Side-chain swaps in a minibinder against 7,8-dihydroneopterin aldolase

The target is 7,8-dihydroneopterin aldolase from Verrucomicrobiaceae.

Target sequence: MESLHQIEIRRLKVSCHIGVPEEERALPQQLRVTVKLTSATPFEAMGDEISRTLDYAALASAIQDLSSARPRRLIETLAADVADLVLESPVVKSVEVTVEKHILPDTECVAVHLRRGR

Starting binder sequence: QSAYERELAELDEQIREVDGEVAAGDVSRATLRRQRRARGKRANVLGEIGTELFQARKEDPAKAARLLRLLQ

The two are predicted to dock like this:
């Protein structure tokens, strides 16, 4: 069994104009984005050098910018956009994206999950 | 609610300061990161307000109205 070298940004706060109804989408809402990516570079091959790993602070900021850059109807669309963004980094072999929206009264959230490889 | 107003005022001041530095020609990576971070924090506060507004609109319309004013 091959080892998996994964980096996770957990439940990142993002602001997004989201929702099928126009009046909902006109207002910002907080969503939570989790990114779990598999590194093409094994951790032991990074030589304790920040330049050999993903800049996850920059990635988190890019995900926040992406989320606020345009309105969307569906959280599925945001999940796909985030996956595309993460896979732009050649060090990323695969990504799992979760987007949480807190809209229903009788549950903690509605969440969509997306797994995508190179 | 007054906490949101205070937080937005603090972030607006930070953004004004760093925007002024950029306008004066300071386009260092550090200054541009500070600008992005302050703006991102502000967007997150607005998102929190919007979610709380949406959750409150049926049960507490007065609260929803107050929150809406913060987004305008």
């Amino acid at each position: 069994m091959e080892s998996l070298h994964q980096i996770e940004i957990r439940r990142l706060k993002v602001s997004c104009h989201i929702g099928v109804p126009e009046e909902e989408r006109a207002l910002p809402q907080q969503l939570r984005v989790t990114v779990k990516l598999t590194s093409a570079t094994p951790f032991e091959a990074m030589g304790d050098e920040i330049s050999r790993t993903l800049d996850y602070a920059a990635l988190a900021s890019a995900i926040q910018d992406l989320s606020s850059a345009r309105p969307r109807r569906l959280i599925e669309t945001l999940a796909a956009d985030v996956a595309d963004l993460v896979l732009e980094s050649p060090v990323v072999k695969s990504v799992e994206v979760t987007v949480e929206k807190h809209i229903l009264p009788d549950t903690e959230c509605v969440a969509v999950h997306l797994r995508r490889g190179r | 609610q007054s906490a949101y107003e205070r937080e937005l005022a603090e972030l607006d001041e930070q953004i004004r300061e760093v925007d002024g530095e950029v306008a004066a020609g300071d386009v260092s990576r550090a200054t541009l990161r500070r600008q992005r971070r302050a703006r991102g924090k502000r967007a997150n506060v607005l998102g929190e307000i919007g979610t709380e507004l949406f959750q409150a609109r049926k049960e507490d319309p007065a609260k929803a109205a107050r929150l809406l004013r913060l987004l305008q």

All structures and binding effects described here are computed predictions, and none has been measured.

1. The first candidate makes two swaps in the binder's second helix, R to S at position 36 and N to Y at position 44. Following these swaps, the binder is predicted to bind the target far more weakly. In the starting design, R36 rests against target S61 and forms a salt bridge with target D65, while N44 lies against target K13. The candidate has no reliable bound structure, and either swap could be responsible. The starting design remains the baseline, the best design so far.

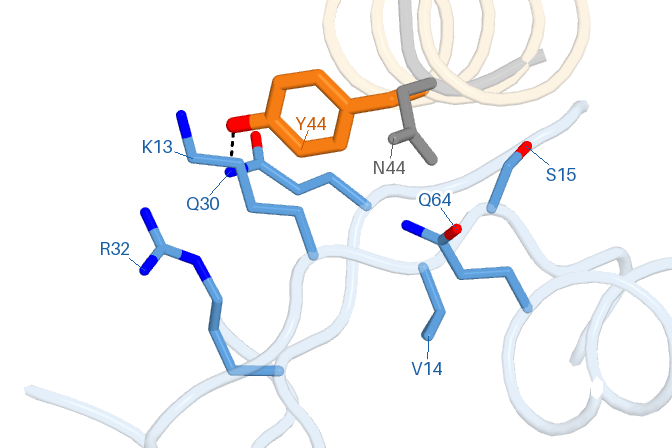
N to Y at binder position 44, with the old side chain in gray, the new one in orange, and target residues including K13, S15 and Q30 in blue. In every panel, a dashed line is a polar contact in that particular model; the description keeps to bonds found in a majority of the models.

2. Per the model, A to E at position 43 probably does not alter affinity for the target. The glutamate keeps alanine's backbone hydrogen bond to target S15, adds a side-chain bond to that serine, and sits against target S15 and S68. Meanwhile, binder R36 loses its contacts with target S61 and D65, so the gains and losses may cancel. The baseline keeps A43.

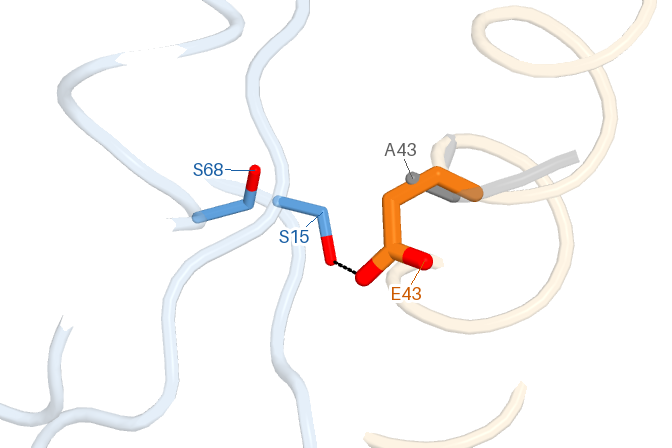
A to E at binder position 43, beside target S15 and S68.

3. Once G to L at position 47 is in the sequence, affinity is expected to be much lower. The backbone of binder G47 hydrogen-bonds to the backbone of Q30, in a target strand. With leucine, the model finds no convincing way to seat the binder, plausibly because so close an approach leaves no room for a large side chain. G47 stays.

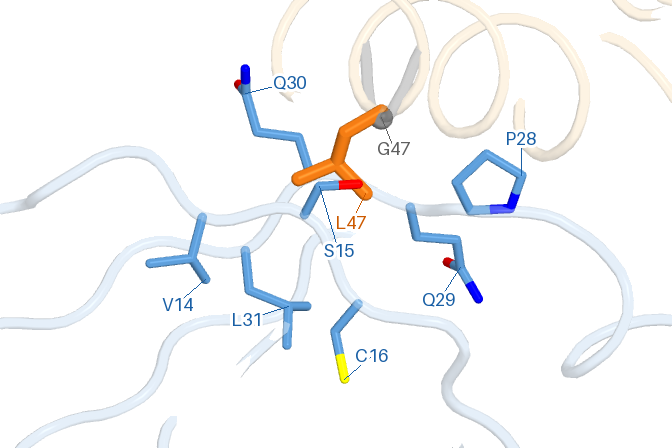
G to L at binder position 47, overlaid on the baseline's pose, with target S15, P28, Q29 and Q30.

4. Following R to Q at position 36, the binder is predicted to bind about as strongly as before. Arginine's salt bridge to D65 and its packing against S61, both in a target helix, give way to a hydrogen bond with D65. A neutral polar side chain apparently serves about as well as a charged one here. The baseline is unchanged.

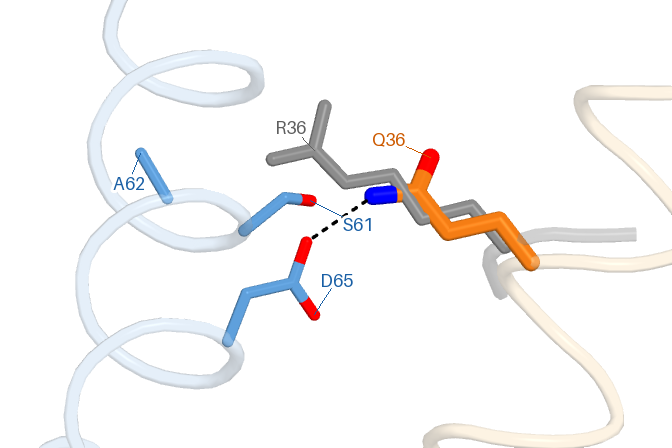
R to Q at binder position 36, near target S61, A62 and D65.

5. Per the model, combining R to L at position 36 with L to I at position 71 probably lowers affinity sharply. Leucine cannot reproduce arginine's salt bridge to target D65. In the binder's third helix, L71 lies against target loop residues L27 and P28, where isoleucine, which branches nearer the backbone, might fit differently. No dependable complex emerges, and the two effects cannot be separated. Neither swap is kept.

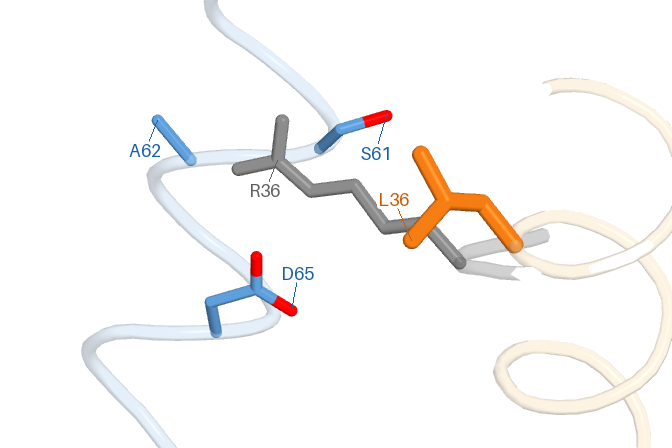
R to L at binder position 36, with target S61, A62 and D65.

6. Once R to N at position 36 is in place, computed affinity is essentially unchanged. The shorter asparagine hydrogen-bonds to target S61 in place of arginine's contacts with S61 and D65. Binder E48 also loses its salt bridge to target K13 and its hydrogen bond to target Q30, which suggests that neither salt bridge is essential. The baseline retains R36.

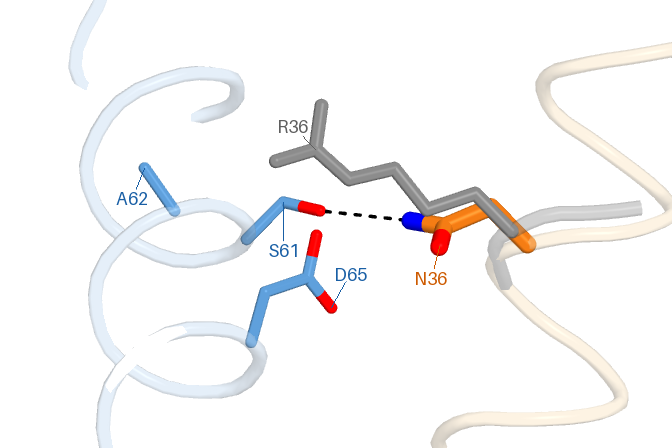
R to N at binder position 36, alongside target S61, A62 and D65.

7. Following E to Y at position 48, the binder is predicted to bind far more weakly. The baseline's glutamate pairs with target K13 and hydrogen-bonds to target Q30, whereas the tyrosine candidate cannot be placed with confidence. Candidate 6 gives up those same contacts at little cost, so the bulky ring is a likelier cause than the missing charge. The swap is dropped.

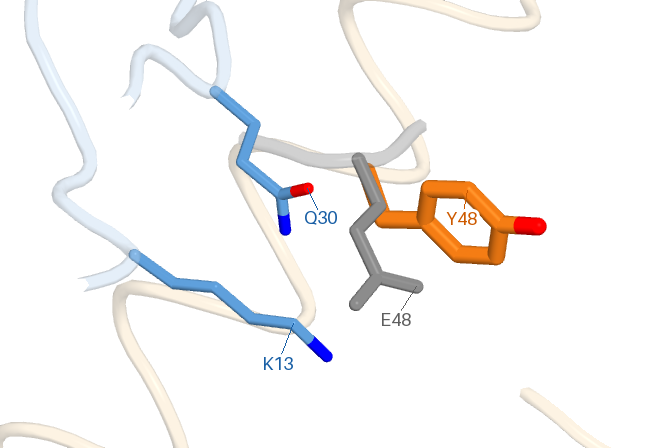
E to Y at binder position 48, near target K13 and Q30.

8. Per the model, G to H at position 40 probably boosts affinity for the target. Glycine at this point in the second helix makes no consistent contact. Histidine reaches the target helix, packing against S61 and Q64 and hydrogen-bonding to Q64 and D65. Its ring can both donate and accept hydrogen bonds, which seems to suit this polar patch. Elsewhere, binder F54 gains contact with target E23, while binder R36 leaves target S61 and binder E48 loses its salt bridge to target K13. This candidate becomes the baseline.

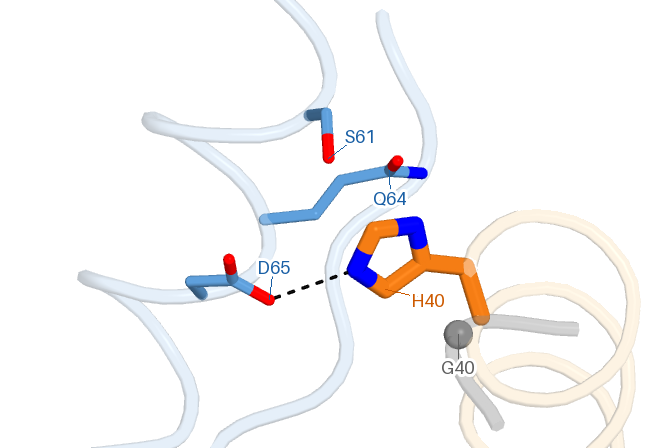
G to H at binder position 40, with target S61, Q64 and D65.

9. Once H to W at position 40 and L to M at position 71 are in the sequence, affinity is expected to be much lower. In the baseline, H40 engages target S61, Q64 and D65, and L71 touches target P28. The candidate has no well-defined binding arrangement. Tryptophan may be too large, or flexible methionine may pack less well, but neither is tested alone. H40 and L71 stay.

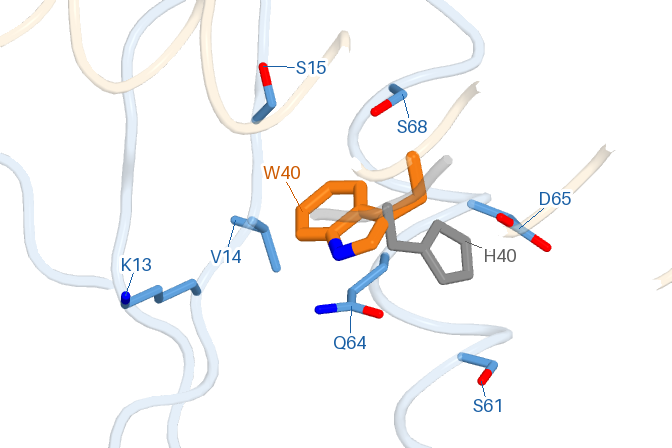
H to W at binder position 40, among target residues including S61, Q64 and D65.

10. Following H to E at position 40, the binder is predicted to bind more weakly. Histidine's packing and hydrogen bonds disappear, and the new carboxylate sits close to the negative charge of target D65. Binder F54 also loses touch with target E23. Repulsion and lost contacts probably both contribute, and the baseline keeps histidine.

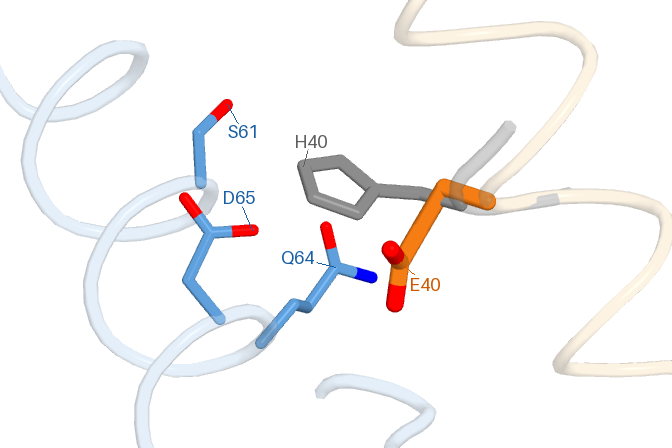
H to E at binder position 40, beside target S61, Q64 and D65.

11. Per the model, G to V at position 47 probably lowers affinity a great deal. Glycine's backbone hydrogen bond with target Q30 is again at stake, and valine yields no trustworthy complex. Valine is smaller than leucine yet fares similarly, strengthening the inference that there is very little space between the binder helix and the target strand. The swap is discarded.

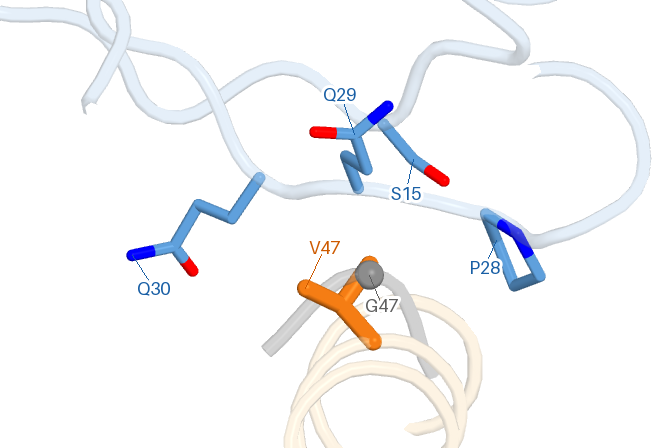
G to V at binder position 47, with target S15, P28, Q29 and Q30.

12. Once T to Q at position 51 is in the sequence, modelled affinity is about the same. Threonine hydrogen-bonds to the backbone of target Q30, while the longer glutamine bonds to the backbone of target H102. Binder Q55 loses its own bond to H102 and binder F54 leaves target I103, although binder R57 now meets target E23. The contacts seem to be redistributed without net benefit, and T51 remains.

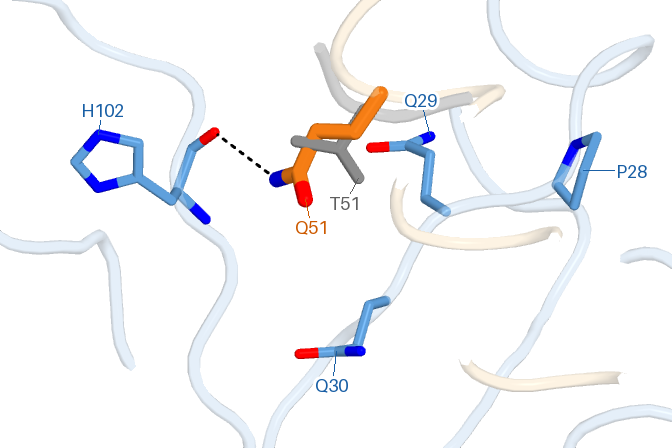
T to Q at binder position 51, near target P28, Q29, Q30 and H102.

13. Following G to N at position 50, the binder is predicted to bind much more weakly. Binder G50 only grazes target L27 and P28, yet asparagine leaves the binder's placement uncertain. Such light contacts do not explain the result by themselves, though glycine may matter for the clearance it gives the target loop. The baseline keeps G50.

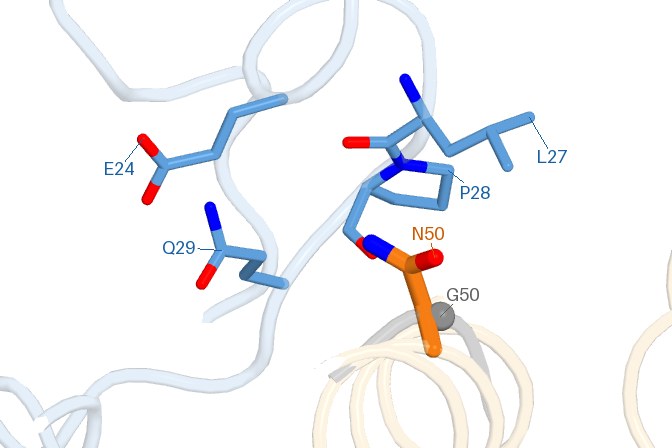
G to N at binder position 50, alongside target E24, L27, P28 and Q29.

14. Per the model, H to Y at position 40 together with G to H at position 47 probably lowers affinity steeply. The swaps replace the binder residue that bonds to target Q64 and D65 and the one that meets the backbone of target Q30, and no reliable complex results. Candidates 3 and 11 suggest that crowding at position 47 could suffice, so tyrosine's own effect remains unknown. Neither swap carries forward.

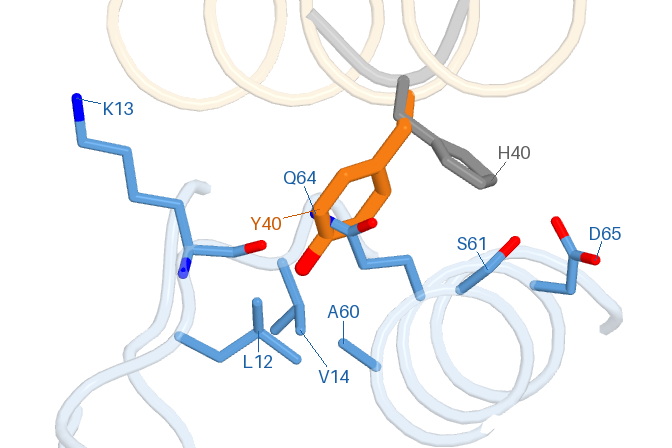
H to Y at binder position 40, overlaid on the baseline's pose, with target K13, S61, Q64 and D65.

15. Once F to L at position 54 is in the sequence, affinity is predicted to be higher. Phenylalanine lies against target E23, E24, L27 and I103. Leucine keeps E24, L27 and I103 and trades E23 for target Q29. The smaller side chain is still hydrophobic and may fit between the target's nonpolar L27 and I103 better than a flat, rigid ring does. L54 joins H40 in the new baseline.

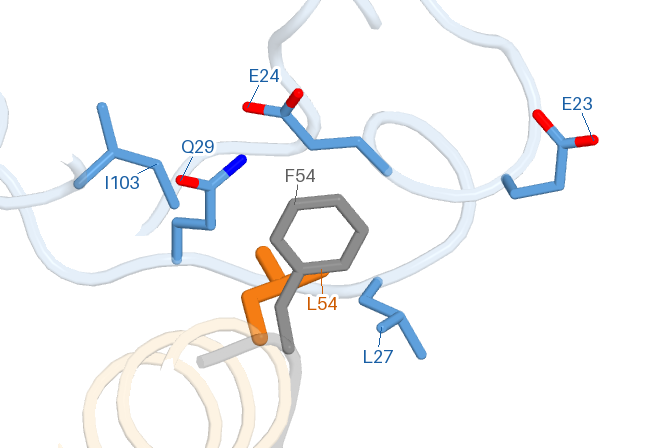
F to L at binder position 54, among target E23, E24, L27, Q29 and I103.

16. Following E to T at position 48, the binder is expected to bind about as strongly as before. In this baseline, E48 only brushes target Q30. Threonine forms a hydrogen bond with that residue, but binder N44 loses its backbone hydrogen bond to it, apparently an even exchange. The result supports the view that position 48 needs no charge. E48 is retained.

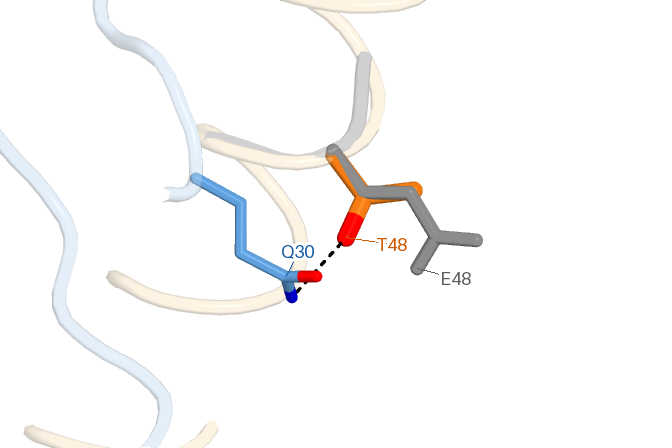
E to T at binder position 48, beside target Q30.

17. Per the model, L to Y at position 46 combined with L to V at position 53 probably boosts affinity. Before and after the swaps, binder position 46 only skims target P28, and position 53 rests on target L27. Elsewhere, binder Q55 gains packing against target I103, and binder R36 exchanges a hydrogen bond to target S61 for packing against it. These small shifts do not clearly explain the gain, and neither swap can be credited alone. Both enter the baseline.

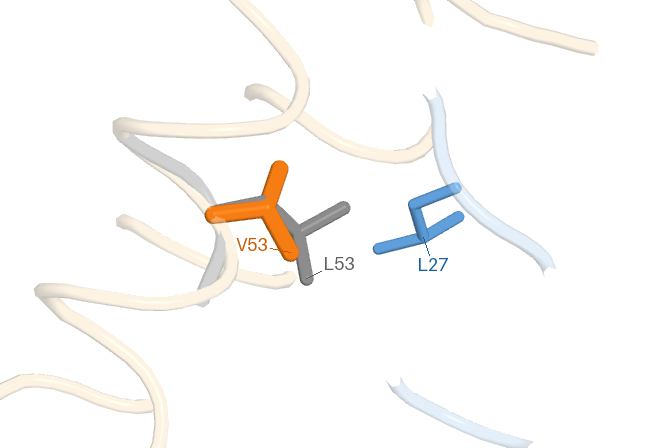
L to V at binder position 53, next to target L27.

18. Once A to K at position 43 is in the sequence, computed affinity is far lower. Alanine makes a backbone hydrogen bond to target S15, while the lysine candidate has no credible bound arrangement. Size alone is a poor explanation, since candidate 2 tolerates glutamate here, albeit on an earlier baseline. The positive charge or longer reach of lysine may be at fault. A43 stays.

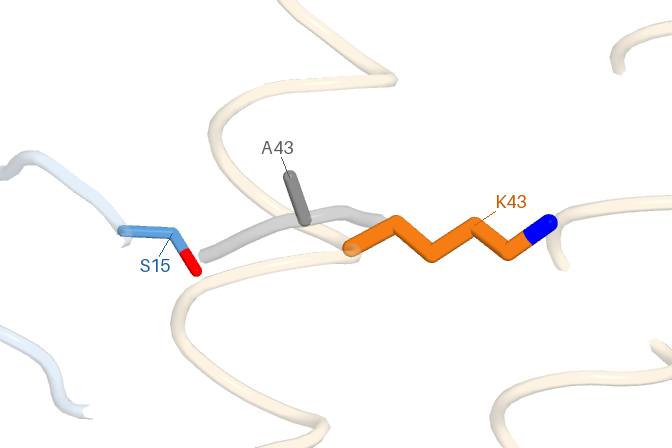
A to K at binder position 43, overlaid on the baseline's pose, with target S15.

19. Following Q to K at position 55, the binder is predicted to bind about as strongly as before. Lysine preserves glutamine's packing against target I103, presumably through its long aliphatic stem, but lacks the hydrogen bond to the backbone of target H102. As in candidate 12, the bond from position 55 appears dispensable. The swap is not adopted.

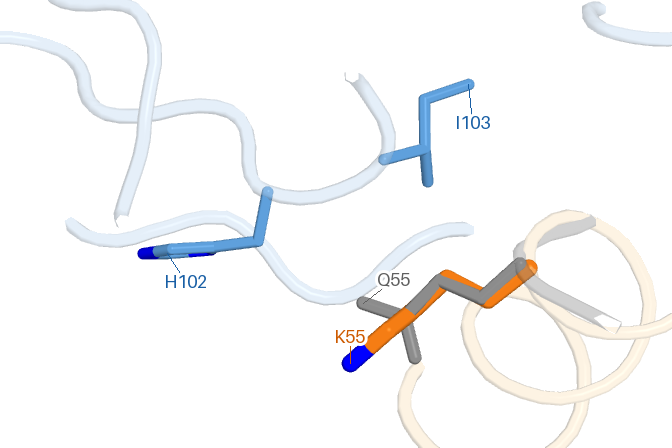
Q to K at binder position 55, near target H102 and I103.

The best design overall is candidate 17, which carries G to H at position 40, L to Y at position 46, L to V at position 53 and F to L at position 54. Its predicted binding is far better than that of the starting design, and its interface is modelled with confidence.

Final binder sequence: QSAYERELAELDEQIREVDGEVAAGDVSRATLRRQRRARHKRANVYGEIGTEVLQARKEDPAKAARLLRLLQ

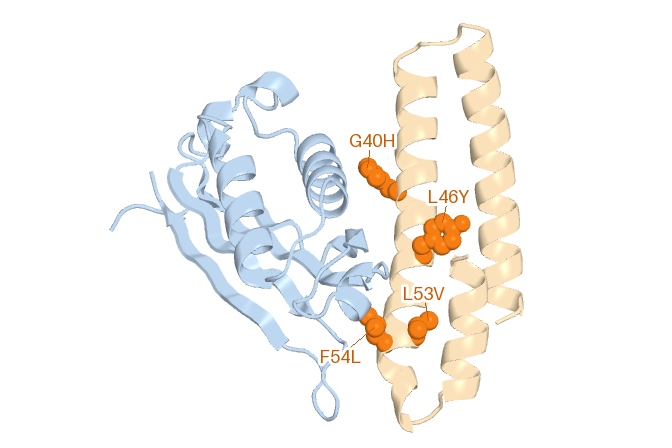
The whole final complex, with the target in pale blue, the binder in pale orange, and the side chains that differ from the start as orange spheres.

Taken together, the predictions favor a binder helix that lies close against the target's strands. Binder A43 makes a backbone hydrogen bond to target S15, binder N44 rests on target K13, and binder N44, G47 and T51 all hydrogen-bond with target Q30. Glycine is preferred at positions 47 and 50, probably because it permits this close approach.

On either side of this stretch, the predictions favor different chemistry. Facing target S61, Q64 and D65, they favor histidine at binder position 40 and accept arginine, glutamine or asparagine at position 36. Around target L27, P28 and I103, they favor aliphatic packing, supplied by binder V53, L54, L68 and L71, with leucine preferred to phenylalanine at position 54. Binder Y46 and V53 are supported only as a pair, while positions 48, 51 and 55 each accept another polar residue.

The swaps to avoid, by these predictions, are added bulk at binder position 47 or 50, lysine at position 43, tyrosine at position 48, and a negative charge at position 40 beside target D65.